Scientist: The target is Transcription regulator PadR N-terminal domain-containing protein, from unclassified Thermoplasmatales.

Target sequence: MRNMEPGERKLNRGIIFFIILIMAKDGPIYGSQVANKIYEKTDGTWKPSPGSIYPALKHLEHRGFIQKYDEDGKVMYSLTKKGSVFTSKITERHSERMHMFRMMGRLWTEMMSPDEMTKFIISSTKNVTSYLNENLEKIKASMETPKEYEVFLMSCEIELEKALKLVRNERKELVEI

Starting binder: SEAERKARLLRAGIRVLQANAAVSRQIMSIIDNGVTDESLAELDRLYDNFQAALDEFERELDA

All structures and binding outcomes here are computed predictions, not measurements.

The first round is I31R/D44W/L54I. Binder I31 contacts target F17, F86 and H59, D44 pairs with target K89, and L54 touches target E96, H99 and M100. Does this improve recognition?

Colleague: No, predicted recognition worsens sharply, and no reliable pose emerges. Putting a charge among aromatic rings and removing a salt bridge are both plausible causes.

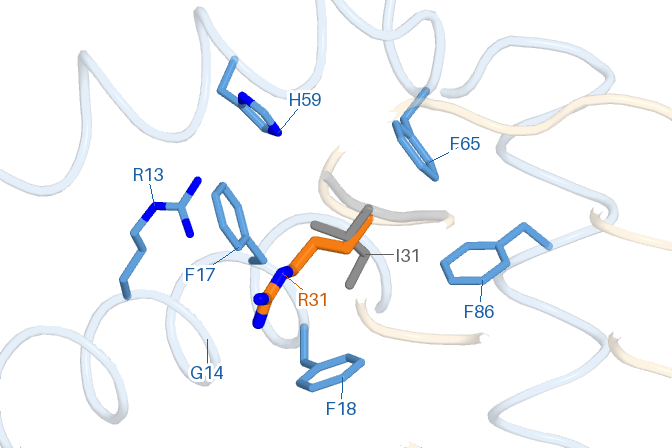
I31R overlaid on the earlier pose near F17, H59 and F86, with the old side chain gray, the new one orange and target residues blue. Here and below, any dashes link polar atoms that lie close in one sampled model; the text follows the consensus of the predictions, so the two can differ.

Scientist: Binder V35, in the loop between the helices, rests on target F65 and K82. Would V35P compromise the hold?

Colleague: Unlikely; the predicted hold tightens, and this becomes the working design. Proline keeps both contacts, so the gain may come from stiffening the loop.

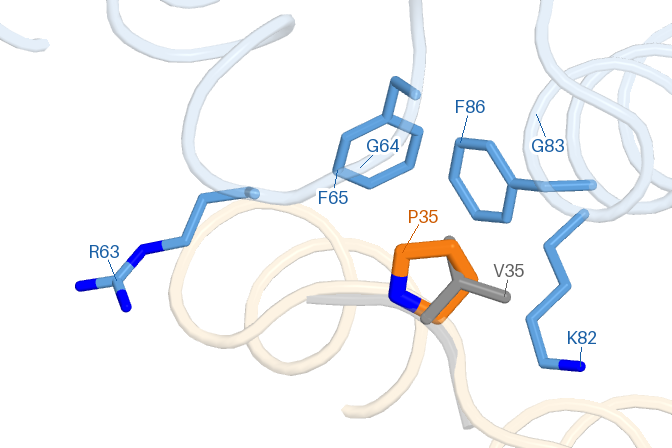
V35P near target F65 and K82.

Scientist: Binder S24 hydrogen-bonds to target R97. Is binding better after S24E?

Colleague: Not better; predicted binding is about the same, so S24 stays. Glutamate forms a salt bridge with R97, but binder F50 and L54 each lose a contact, perhaps offsetting it.

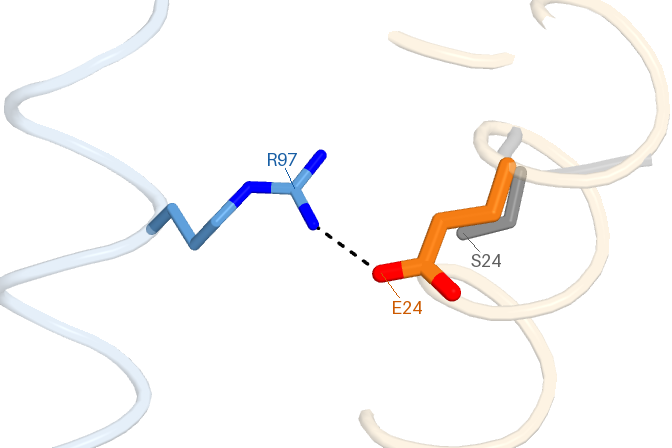
S24E beside target R97.

Scientist: Binder K6 touches target E110 and M111, P35 sits on F65 and K82, T36 grazes K82, and L61 meets M103 and R106. What's the verdict on K6R/P35M/T36E/L61Q?

Colleague: Unfavourable, with much weaker predicted binding. M35 adds target F86, but R6 and E36 find no stable partner, and Q61 loses M103. Loosening the binder's ends while removing the proline may explain it.

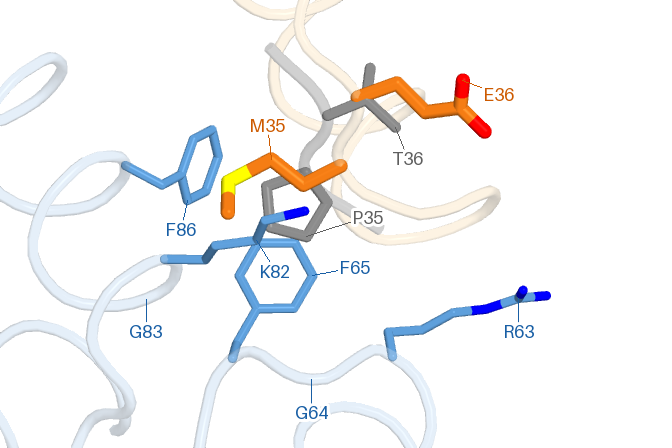
P35M/T36E near target F65, K82 and F86.

Scientist: Binder S24 bonds to target R97, I31 contacts F17, F18, F86 and H59, and Y47 lies against R93. Does S24E/I31L/Y47D improve recognition?

Colleague: Yes, predicted recognition improves, and all three edits carry forward. L31 additionally reaches target F65, E24 pairs with R93 and R97, and D47 with R93. S24E alone was neutral, so the gain probably needs fuller aromatic packing, the extra acid, or both.

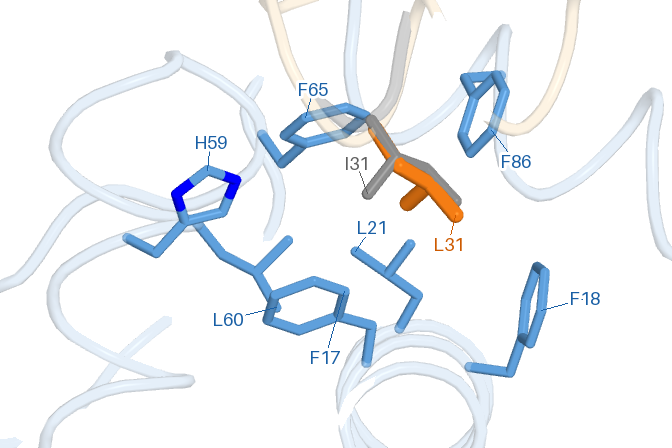
I31L among target F17, F18, F65 and F86.

Scientist: Binder G34 grazes target R63 and F65, D44 pairs with K89, F50 touches E96 and M100, and F57 covers M103, M104 and L107. Would G34D/D44Q/F50W/F57L compromise the hold?

Colleague: Yes, the predicted hold weakens. D34 pairs with target R63 and W50 adds R93 and R97, but Q44 only hydrogen-bonds to K89, and L57 keeps just M103. Those losses, or sacrificing a flexible loop glycine, may outweigh the gains.

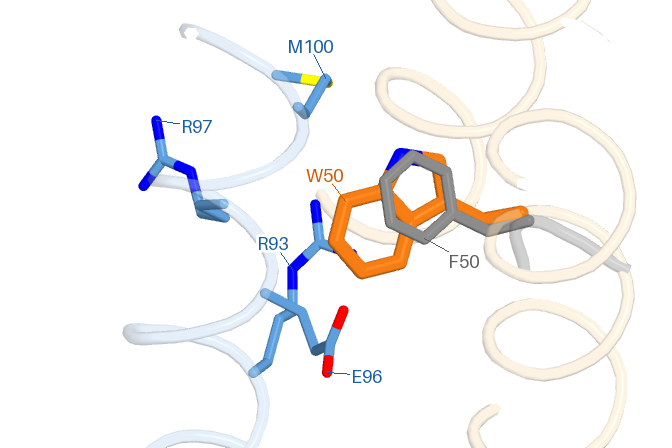
F50W near target R93, E96, R97 and M100.

Scientist: Binder L31 sits among the target's phenylalanines, D44 pairs with K89, Q51 brushes E96, and D62 pairs with R106. Is binding better after L31M/D44P/Q51D/D62L?

Colleague: No, it's predicted to be far worse. Both salt bridges vanish, M31 loses target F18, and D51 puts a like charge beside E96. Proline probably also distorts the binder's second helix.

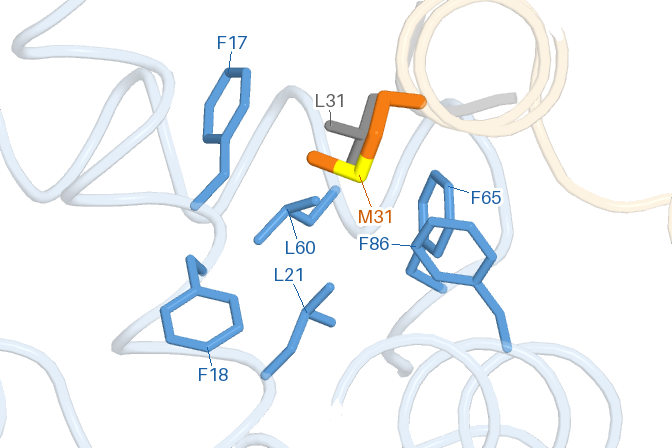
L31M among target F17, F18, F65 and F86.

Scientist: Binder L9 touches target E110 and M111, N20 contacts R93 and M100, D47 pairs with R93 but lies near E96, and Q51 brushes E96. What's the verdict on L9I/N20D/D47R/Q51K?

Colleague: Favourable: predicted binding improves, and the working design takes all four. D20 pairs with target R93 and R97, while R47 pairs with E92 and E96, despite nearby K89. K51 rests against E96, and I9 makes only glancing contact. Better charge matching is a likely reason, though no edit is isolated.

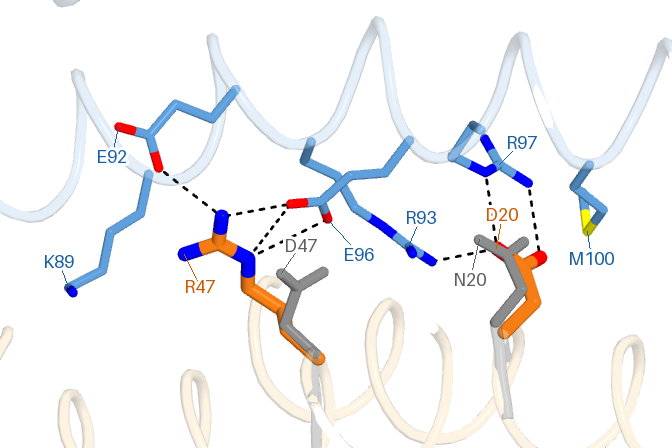
N20D/D47R near target E92, R93, E96 and R97.

Scientist: Binder G13 grazes target M104, V23 touches R93, and N33 skims R63. Does G13Y/V23W/N33K improve recognition?

Colleague: No; predicted recognition is essentially unaffected, so these aren't kept. Y13 meets target M104 and L107, W23 adds E96, and K33 stays peripheral. Binder V16 and L17 lose M104, so the added bulk may simply trade contacts.

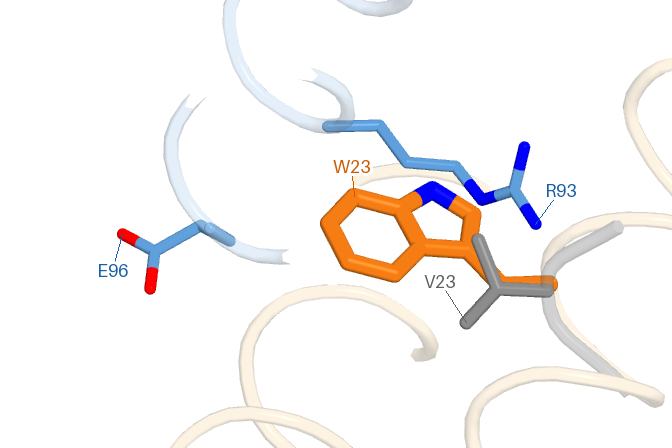
V23W near target R93 and E96.

Scientist: Binder K6 bonds to the backbone of target E110 and touches M111, N33 skims R63, and F50 rests on E96 and M100. Would K6V/N33E/F50Y compromise the hold?

Colleague: Yes, the predictions point to a weaker hold. Y50 adds a hydrogen bond to target E96's backbone and E33 stays peripheral, but V6 loses both partners. Valine may be too short to secure that end.

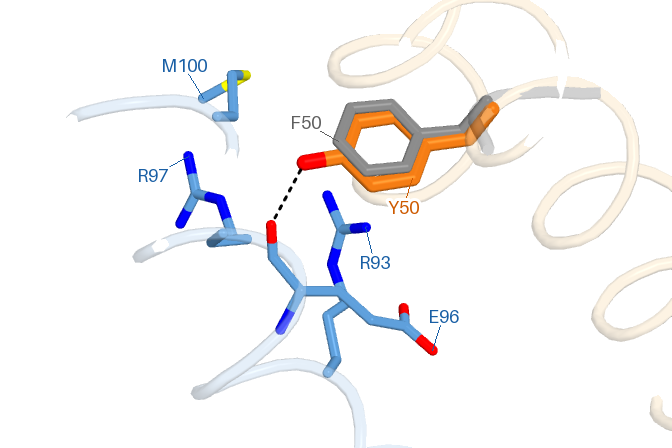
F50Y near target E96 and M100.

Scientist: Binder L17 touches target M104, I27 meets F18, F86 and I90, and I30 lies on F65 and F86. Is binding better after L17W/I27W/I30F?

Colleague: No, predicted binding is much worse. W17 keeps target M104 and W27 adds K89 and R93, but F30 loses F65, and binder L31 loses F17, H59 and F65. The large rings probably push the helix out of its seat.

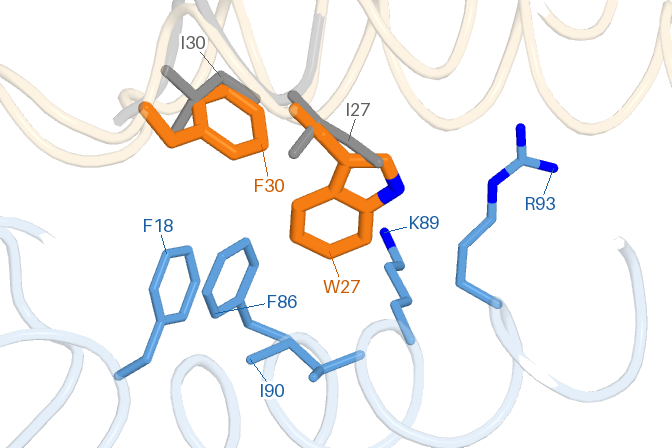
I27W/I30F near target F18, F86 and I90, with the old binder overlaid on the new pose.

Scientist: Binder L10 grazes target L107, D20 contacts R93, R97 and M100, M28 touches F18, and D44 pairs with K89. What's the verdict on L10K/D20S/M28H/D44E?

Colleague: Unfavourable, with a large predicted loss. S20 hydrogen-bonds to target R93 but gives up both salt bridges and M100. H28 leaves F18, K10 only skims M111, and E44 keeps its salt bridge. Losing the acid at 20 is a reasonable suspect, though unproven.

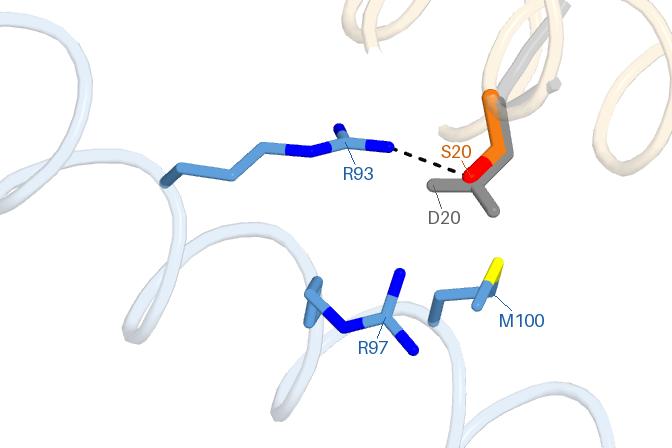
D20S near target R93, R97 and M100.

Scientist: Binder E56 has no lasting target contact. Does E56Q improve recognition?

Colleague: No; predicted recognition barely changes, and E56 stays. Glutamine finds no partner either, so this charge probably matters little.

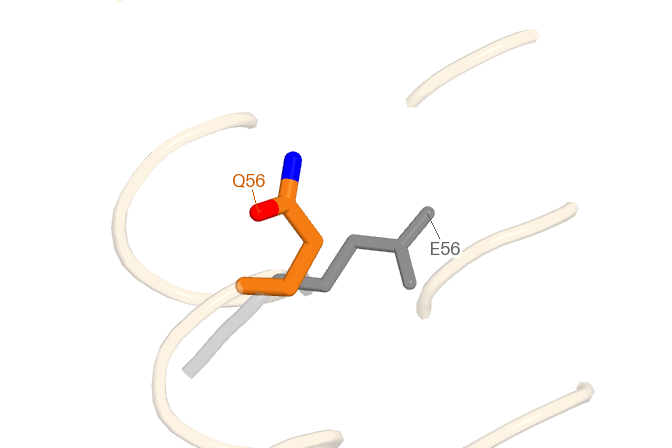
E56Q, with no target residue close enough to draw.

Scientist: Binder M28 touches target F18, R47 pairs with E92 and E96, and F57 covers M103, M104 and L107. Would M28Q/R47D/F57L compromise the hold?

Colleague: Unlikely; the predicted hold is about the same, and the working design stands. Q28 leaves target F18, L57 keeps only M103, and D47 switches to R93. Binder I9 gains L107 and M111, perhaps compensating. Position 47 apparently accepts either charge, and F57L may not explain round six's decline by itself.

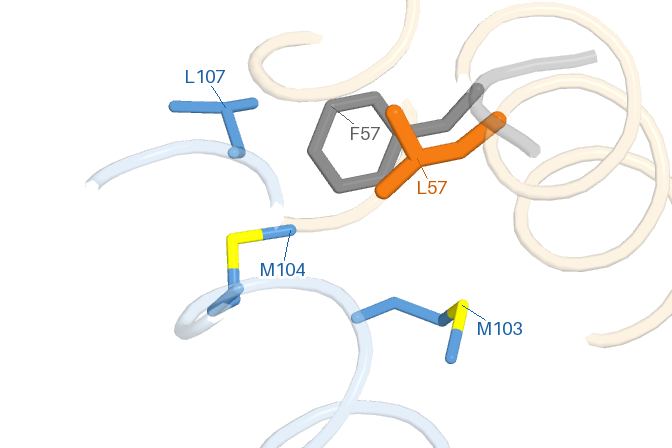
F57L near target M103, M104 and L107.

Scientist: Binder G34 grazes target R63 and F65, P35 rests on G64, F65 and K82, and L61 meets M103 and R106. Is binding better after G34E/P35Q/L61W?

Colleague: No, it's far worse in the predictions. E34 finds no partner and Q35 loses target G64. W61 trades M103 for L107 and E110, while binder R5 and K6 lose E110. Tryptophan may crowd that end, and the loop may lose its shape.

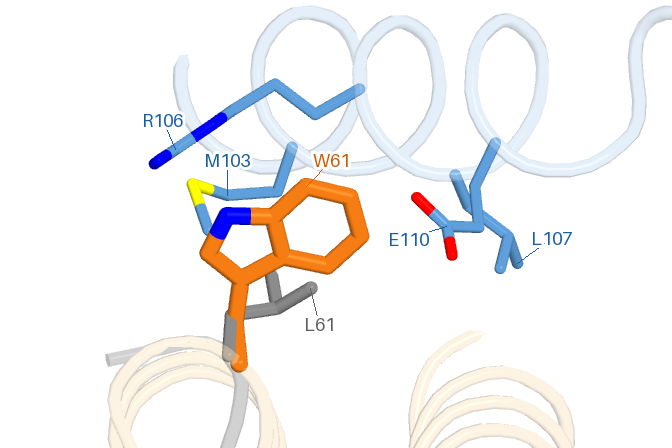
L61W near target M103, R106, L107 and E110.

Scientist: Binder D20 and E24 pair with target R93 and R97, I30 lies on F65 and F86, and L61 meets M103 and R106. What's the verdict on D20N/E24W/I30K/L61F?

Colleague: Unfavourable, with much weaker predicted binding and no trustworthy pose. There are no contacts to inspect, but removing both acids and placing lysine against aromatic rings could each contribute.

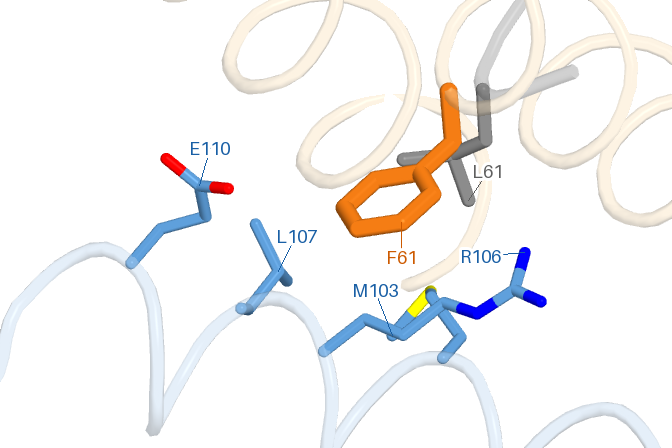
L61F near target M103, R106, L107 and E110.

Scientist: Which design comes out best overall?

Colleague: The working design from round eight, carrying L9I/N20D/S24E/I31L/V35P/Y47R/Q51K. It has a confidently modelled interface and is predicted to bind far better than the start.

Final sequence: SEAERKARILRAGIRVLQADAAVERQIMSILDNGPTDESLAELDRLRDNFKAALDEFERELDA

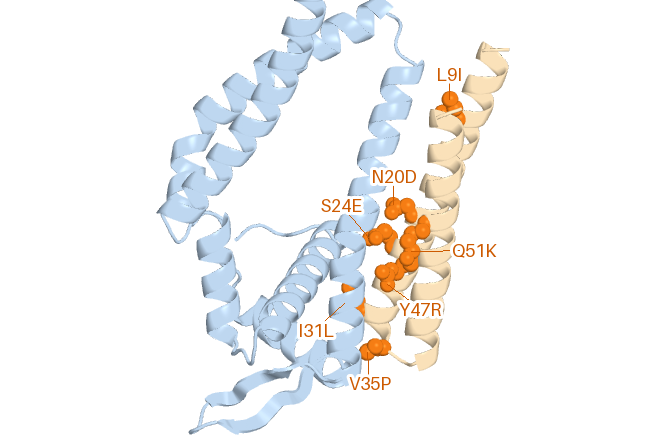
The final complex, with the target pale blue, the binder pale orange and side chains changed from the start as orange spheres.

Scientist: What does this target want from a binder?

Colleague: The predictions favor medium-sized aliphatic side chains at binder positions 27, 30 and 31, against the target's F17, F18, F65 and F86. Beside them, proline at 35 is the only edit that improves predicted binding alone. Binder V16, L17, F50, L54, F57 and L61 cover the nonpolar stretch from target M100 to L107, though leucine can be tolerated at 57.

They also favor matched charges: binder acids at 20 and 24 for target R93 and R97, at 37 for K82, at 44 for K89 and at 62 for R106. Binder R5 and K6 hold target E110, and position 47 can use either charge.

The likely things to avoid are charges or bulky rings at the aromatic patch, proline within the second helix, losing the acid at 20, and replacing K6, P35 or L61. Those warnings come from combined edits, so individual blame remains uncertain.